An exposed beta-strand edge poses two chemical problems at once. Its backbone offers hydrogen bonds that need a well-aligned partner, while its side chains mix greasy surface with charge. On this target, a DUF1883 domain-containing protein from Amycolatopsis, one side of the edge is rich in valine and the other carries arginine, aspartate and threonine.

Target sequence: MGIMVRWEPVVVDLGWLPRAATVRVRLDAVVNVRLLNAENVGPYRRRSAYRMVGGVATQRQLDIRVPSDGHWYIAVDTEGLTAGNFRVDVTVVS

Starting minibinder, 63 residues: MYIYKVKAESKDGKPYTFFRFIDTELTKAEVIRDMKNGTDEDYKELIKKLKIISVEELKPVEQ

Co-folded model of the target and the binder:
């Protein structure tokens, strides 16, 4: 696996989640982990202005509370970070 | 990057879903082994108690 230089975000559909559900993220490296509602996925992919919950993954575990009922997505990317091997586990706890 | 959706159950039938983002391609067996060999003790204890039902490679949401 060589160094990835392109914008290649990975977005995964978590489905409909209730307010206050917890999205638990476990990491073995530093990556960006972003919780997005449906209207922000497009802008995120286009590198336009968007709103998100979550952020810098400097901890081995991060809990992100779902702020409202709706359809939610997790995005993982390495923007502004050094490429490398990593593993990210996302579990929905409600 | 590769995405694996892992479905599991506890002994009493409670369902669990994990989404694993990994920078290398793995077989199903390797994904399961990777989950069991992590350094997070609470996570490892949880995984030990679960029966893995399926491992499915996902494609990212289309742009």
């Amino acid at each position: 696996m060589g160094i990835m230089v392109r914008w290649e975000p990975v977005v995964v559909d978590l489905g409909w989640l209730p307010r206050a559900a917890t999205v638990r993220v476990r990491l073995d490296a530093v990556v960006n982990v972003r919780l997005l509602n449906a209207e922000n996925v497009g802008p995120y992919r286009r590198r336009s202005a968007y709103r998100m919950v979550g952020g810098v993954a400097t901890q081995r575990q991060l809990d992100i509370r779902v702020p409202s009922d709706g359809h939610w997505y997790i995005a993982v990317d390495t923007e502004g970070l050094t490429a490398g091997n990593f593993r990210v586990d996302v579990t929905v706890v409600s | 990057m590769y995405i694996y959706k892992v479905k599991a159950e506890s002994k009493d039938g409670k369902p669990y879903t994990f989404f694993r983002f990994i920078d290398t391609e793995l077989t199903k067996a390797e994904v399961i082994r990777d989950m069991k060999n992590g350094t997070d003790e609470d996570y490892k204890e949880l995984i030990k108690k679960l029966k893995i039902i399926s491992v499915e490679e996902l494609k990212p949401v289309e742009q």

All structures and changes in binding described here are computed predictions, not measurements.

The binder's second strand pairs with the target's backbone at Val88 and Val90. Binder positions 19 and 21 face the greasy side, while 18, 20 and 22 face the polar side. Each trial alters the best binder so far, called the incumbent, and is compared with it.

## Trial 1: Positions 18 and 20

Q: Binder Phe18 rests on target Thr91, and binder Arg20 forms a salt bridge with target Asp89. What happens on changing phenylalanine 18 to tryptophan and arginine 20 to glutamate?

A: Predicted affinity is lower, so the starting design stays. No reliable binding arrangement emerges. Glutamate may repel target Asp89, though tryptophan's bulk could also contribute.

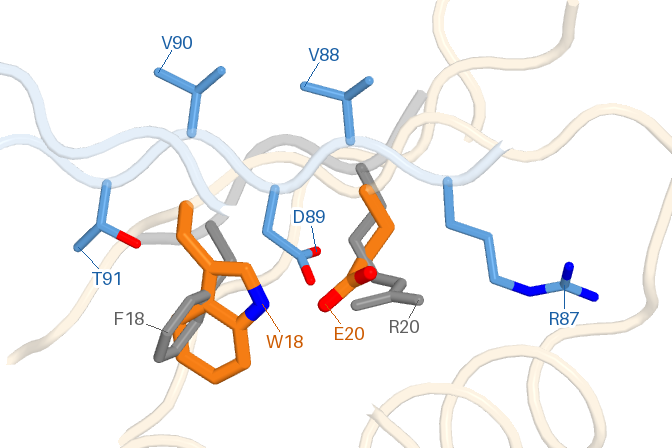
Phenylalanine 18 to tryptophan and arginine 20 to glutamate, overlaid on the earlier pose, with old side chains gray, new ones orange and target residues Arg87 to Thr91 blue. Here and below, any dashes link polar atoms that lie close in one sampled model; some don't hold up in repeat predictions, and the text doesn't count them.

## Trial 2: Position 18

Q: What about changing only phenylalanine 18 to isoleucine, at that contact with target Thr91?

A: This is expected to enhance affinity greatly, and the variant becomes the incumbent. Ile18 lies against target Asp89. A smaller, beta-branched side chain probably suits this strand position better than a ring.

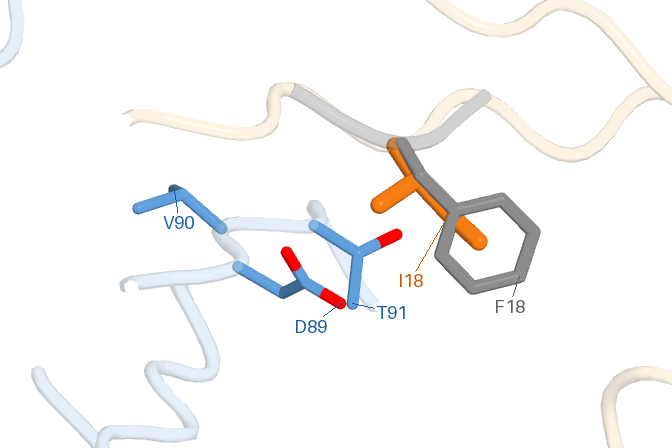
Phenylalanine 18 to isoleucine, beside target Asp89, Val90 and Thr91.

## Trial 3: Positions 20 and 62

Q: Binder Arg20 touches target Arg87 and pairs with target Asp89, while binder Glu62 grazes target Arg45. What follows from arginine 20 to alanine with glutamate 62 to arginine?

A: The pair is predicted to destabilize the complex severely and is dropped. The binder cannot be placed with confidence. Losing the salt bridge and bringing positive charge near target Arg45 are both plausible causes.

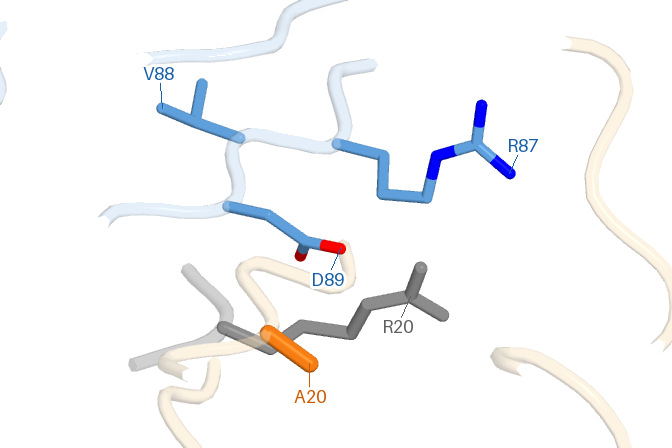
Arginine 20 to alanine, overlaid on the earlier pose near target Arg87, Val88 and Asp89.

## Trial 4: Positions 19 and 23

Q: Binder Phe19 covers target Val12 and Leu14, and binder Asp23 meets target Asn85 and Phe86. How do phenylalanine 19 to tyrosine and aspartate 23 to phenylalanine fare?

A: Predicted affinity is higher, and both substitutions carry forward. Each residue keeps its neighbours, and binder Thr17 gains a backbone hydrogen bond to target Val92. A ring may suit target Phe86 better than a carboxylate does, but the credit cannot be divided.

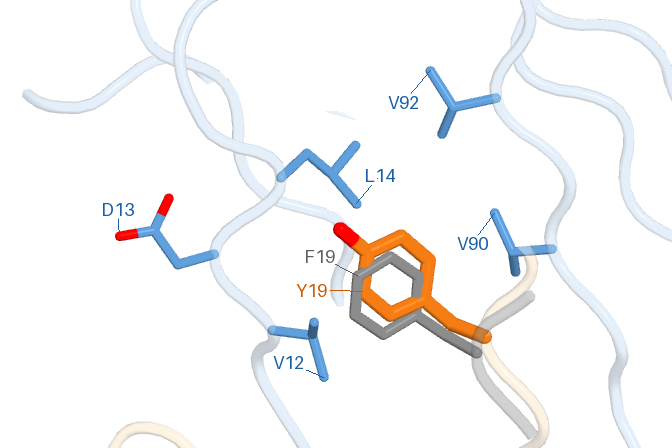
Phenylalanine 19 to tyrosine, with target Val12, Leu14 and Val90.

## Trial 5: Positions 19, 43 and 61

Q: Binder Tyr19 covers target Val12 and Leu14, binder Tyr43 hydrogen-bonds to target Asp89, and binder Val61 contacts target Val11 and Arg45. What comes of tyrosine 19 to asparagine, tyrosine 43 to phenylalanine and valine 61 to glutamate?

A: Together they are expected to reduce affinity sharply, so the incumbent stands. The bound geometry is uncertain, but polar residues at 19 and 61 may sacrifice hydrophobic contact.

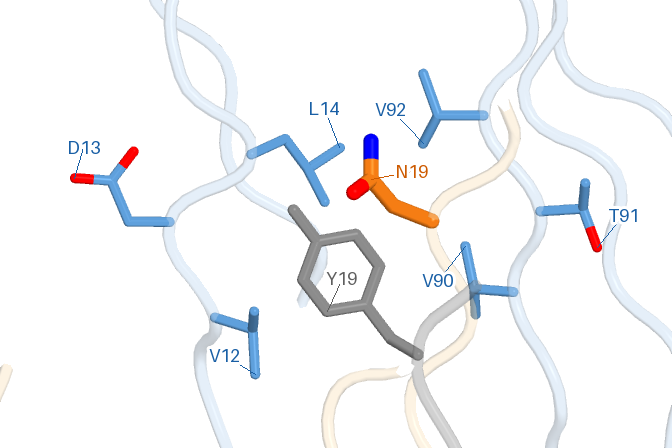
Tyrosine 19 to asparagine, overlaid on the earlier pose near target Val12, Leu14 and Val90.

## Trial 6: Position 19

Q: What does tyrosine 19 to isoleucine do over target Val12 and Leu14?

A: Predicted affinity is essentially unchanged, and Tyr19 stays. Ile19 loses target Leu14 but keeps target Val12 and the backbone bond to target Val90. An aromatic ring appears optional here.

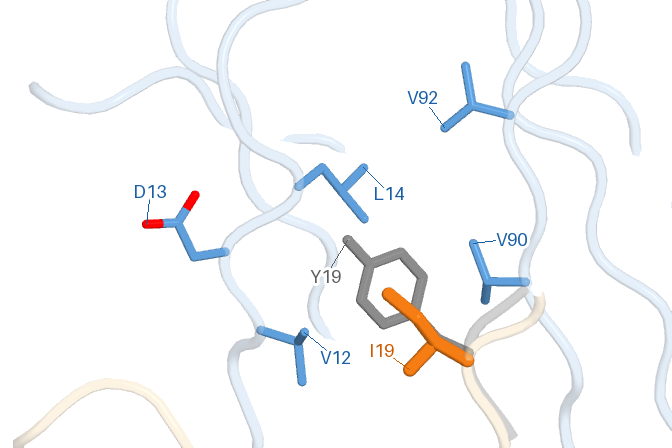
Tyrosine 19 to isoleucine, with target Val12, Leu14 and Val90.

## Trial 7: Position 62

Q: Binder Glu62 only brushes target Arg45. What is the effect of glutamate 62 to asparagine?

A: It is predicted to destabilize the complex, so Glu62 remains. Asn62 makes the same glancing contact, while contacts shift along the binder's second strand. Lost attraction to target Arg45 is possible, but the local contacts do not explain the result.

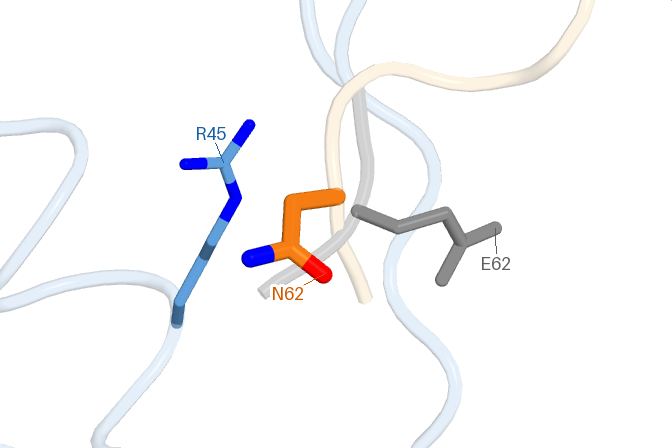
Glutamate 62 to asparagine, near target Arg45.

## Trial 8: Position 23

Q: Binder Phe23 sits against target Asn85 and Phe86. How does phenylalanine 23 to glutamate compare?

A: Predicted affinity is lower, and Phe23 is retained. Glu23 reaches the same two residues, suggesting that the kind of contact matters: a carboxylate is costly to remove from water and a poor partner for an aromatic face.

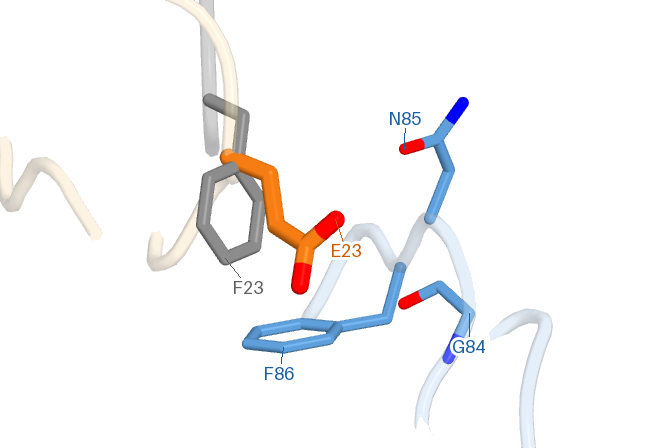
Phenylalanine 23 to glutamate, with target Gly84, Asn85 and Phe86.

## Trial 9: Position 43

Q: From the binder's second helix, Tyr43 leans on target Arg26 and Asp89, hydrogen-bonding to the latter. What does tyrosine 43 to phenylalanine do alone?

A: It is predicted to stabilize the complex and joins the incumbent. Phe43 keeps both neighbours without the hydrogen bond, so the hydroxyl perhaps does not repay the cost of burying it. The loss in trial 5 therefore more likely involves position 19, position 61 or both.

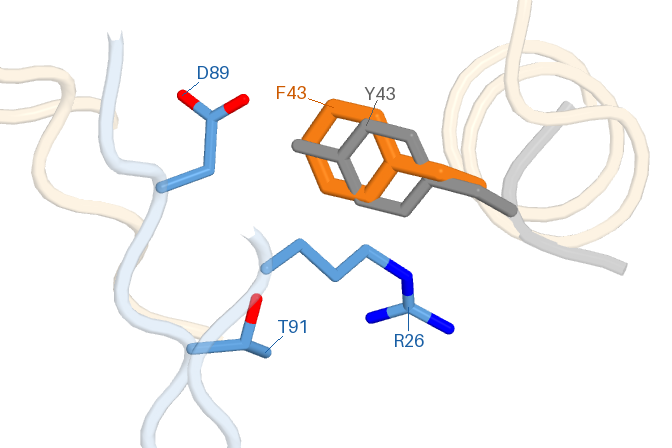
Tyrosine 43 to phenylalanine, with target Arg26, Asp89 and Thr91.

## Trial 10: Positions 18, 19 and 21

Q: Binder Ile18 now touches target Thr91, while binder Tyr19 and Phe21 cover the greasy patch around target Val12 and Val90. What about isoleucine 18 to serine, tyrosine 19 to valine and phenylalanine 21 to tryptophan?

A: Predicted affinity is far lower, and none is kept. There is no dependable structure to inspect. Two smaller residues may leave gaps, and tryptophan may crowd the patch.

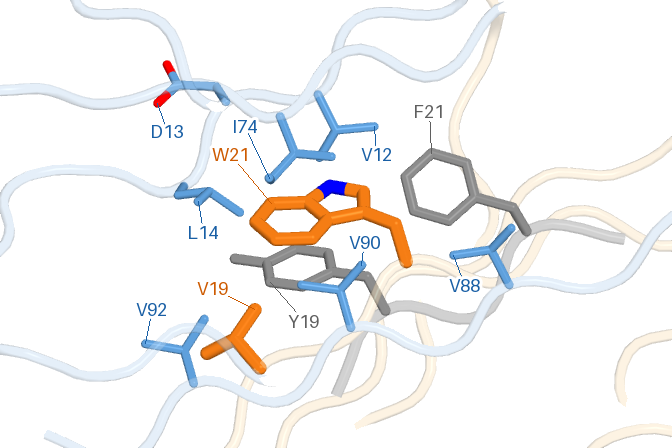
Phenylalanine 21 to tryptophan and tyrosine 19 to valine, overlaid on the earlier pose near target Val12, Leu14, Val88 and Val90.

## Trial 11: Position 39

Q: Binder Thr39 lies in a loop with no consistent target contact. Does threonine 39 to aspartate matter?

A: Expected affinity stays about level, so the incumbent holds. Asp39 just reaches target Arg87, probably too loosely for the opposite charges to help.

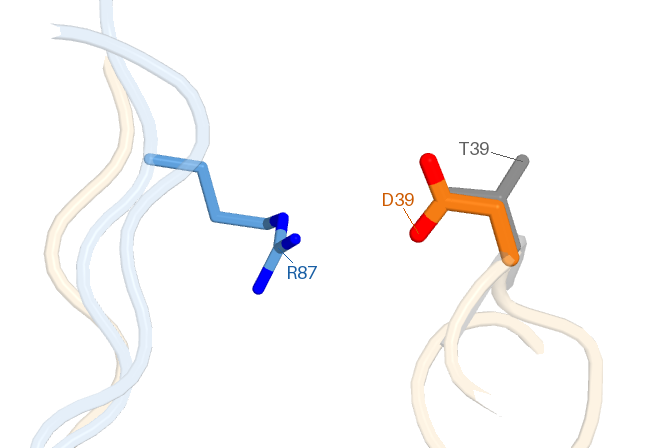
Threonine 39 to aspartate, near target Arg87.

## Trial 12: Positions 14, 15 and 21

Q: Binder Lys14 touches target Val93, binder Pro15 skims the target's last three residues, and binder Phe21 sits among target Val10, Val12, Val76, Val88 and Val90. What results from lysine 14 to glutamate, proline 15 to lysine and phenylalanine 21 to leucine?

A: The combination is expected to enhance affinity and becomes the incumbent. Glu14 still touches target Val93, Lys15 forms a backbone hydrogen bond with target Ser94, and Leu21 keeps those target valines except Val90. Proline lacks a backbone NH and fits strands poorly, so replacing it may extend the pairing, although no substitution is isolated.

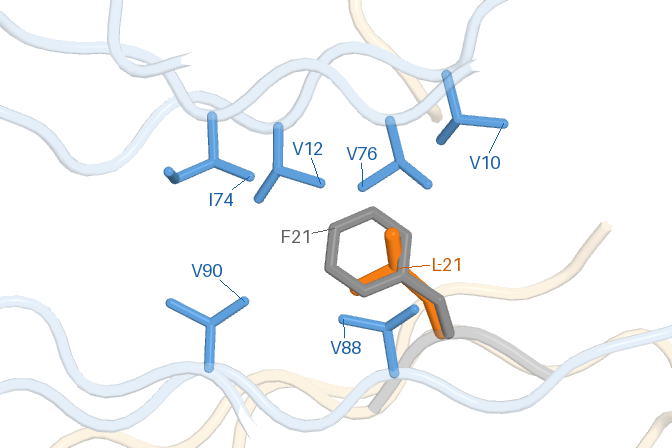
Phenylalanine 21 to leucine, among target Val10, Val12, Val76 and Val88.

## Trial 13: Positions 1, 3 and 17

Q: Binder Met1 contacts target Val10 and Phe86, binder Ile3 contacts target Val10 and Val12, and binder Thr17 pairs its backbone with target Val92. How do methionine 1 to arginine, isoleucine 3 to arginine and threonine 17 to tryptophan fare?

A: They are predicted to destabilize the complex greatly and are discarded. The binder's placement is unresolved. Two charges against greasy surface could be responsible, as could the loss of strand-favoring threonine.

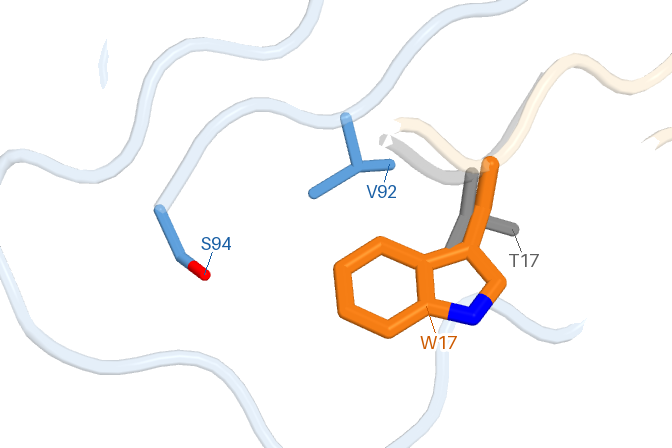
Threonine 17 to tryptophan, with target Val92 and Ser94.

## Trial 14: Positions 15, 18 and 23

Q: Binder Lys15 pairs with target Ser94, binder Ile18 meets target Thr91, and binder Phe23 lies on target Asn85 and Phe86. What happens with lysine 15 to tyrosine, isoleucine 18 to phenylalanine and phenylalanine 23 to aspartate?

A: Predicted affinity is much lower, leaving the incumbent in place. No trustworthy pose is found. Two substitutions restore starting residues, and trials 2 and 8 make both suspects; the role of binder Tyr15 is unknown.

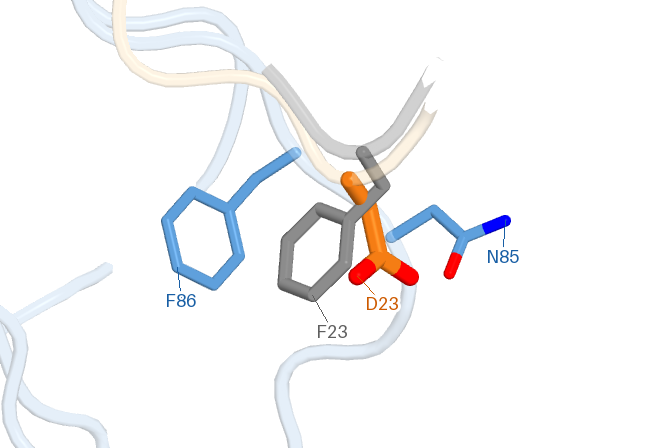
Phenylalanine 23 to aspartate, with target Asn85 and Phe86.

## Trial 15: Positions 16, 18 and 43

Q: Binder Tyr16 spans target Thr91 and Val93, binder Ile18 shares that threonine, and binder Phe43 covers target Arg26 and Asp89. What follows from tyrosine 16 to aspartate, isoleucine 18 to arginine and phenylalanine 43 to valine?

A: The set is expected to reduce affinity steeply and is not adopted. Its contacts cannot be assigned reliably. Even the target's polar side may need the nonpolar cover these substitutions remove.

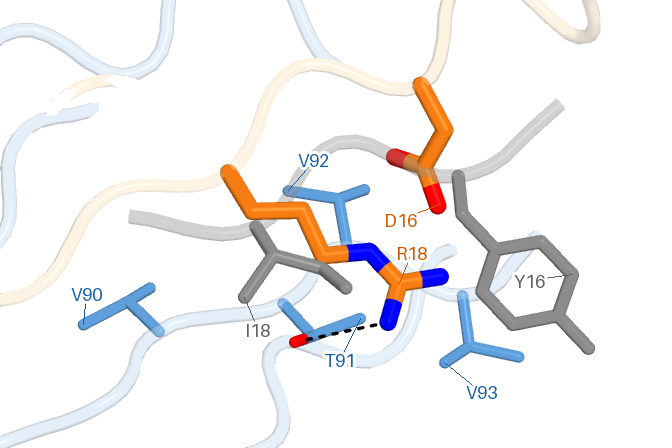
Tyrosine 16 to aspartate and isoleucine 18 to arginine, along target Val90 to Val93.

## Trial 16: Position 23

Q: What does phenylalanine 23 to serine do at the contact with target Asn85 and Phe86?

A: Predicted affinity is far lower, so Phe23 stays. Ser23 hardly reaches either residue, suggesting that it is too small to cover this loop.

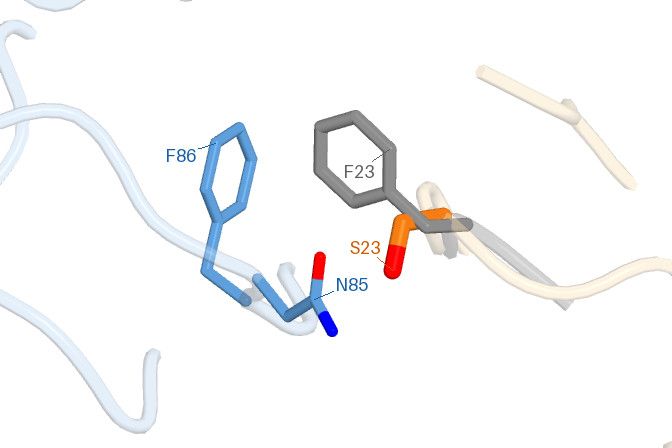
Phenylalanine 23 to serine, with target Asn85 and Phe86.

## What the predictions favor

The overall best design comes from trial 12, with far higher predicted affinity than the start. Its new residues are Glu14, Lys15, Ile18, Tyr19, Leu21, Phe23 and Phe43.

Final sequence: MYIYKVKAESKDGEKYTIYRLIFTELTKAEVIRDMKNGTDEDFKELIKKLKIISVEELKPVEQ

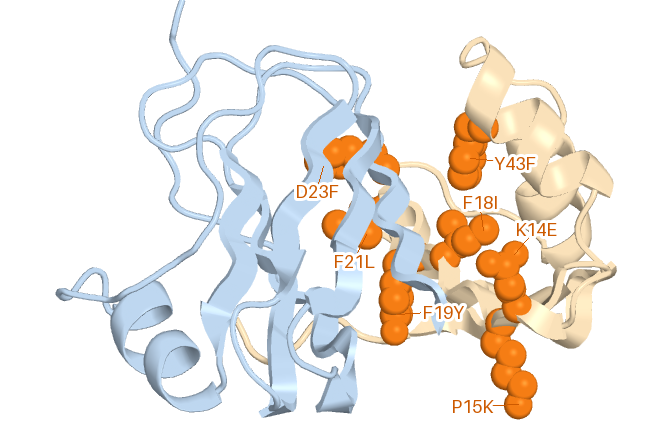
The final complex, with the target pale blue, the binder pale orange and side chains that differ from the start as orange spheres.

The predictions favor a long, paired strand, with binder positions 15, 17, 19 and 21 hydrogen-bonded to the backbone of target Ser94, Val92, Val90 and Val88. On the greasy side, they favor hydrophobic binder residues: tyrosine or isoleucine at 19, leucine at 21, and phenylalanine at 23 against the neighbouring target loop. On the polar side, binder Ile18 and Phe43 each have support from a single substitution, while binder Arg20 supplies a salt bridge to target Asp89.

The clearest things to avoid in the binder are phenylalanine at 18, glutamate or serine at 23, and asparagine in place of Glu62. With less certainty, because the substitutions come in groups, the predictions also favor keeping Arg20, leaving proline out of position 15, and keeping charge away from positions 1, 3, 16, 18 and 61.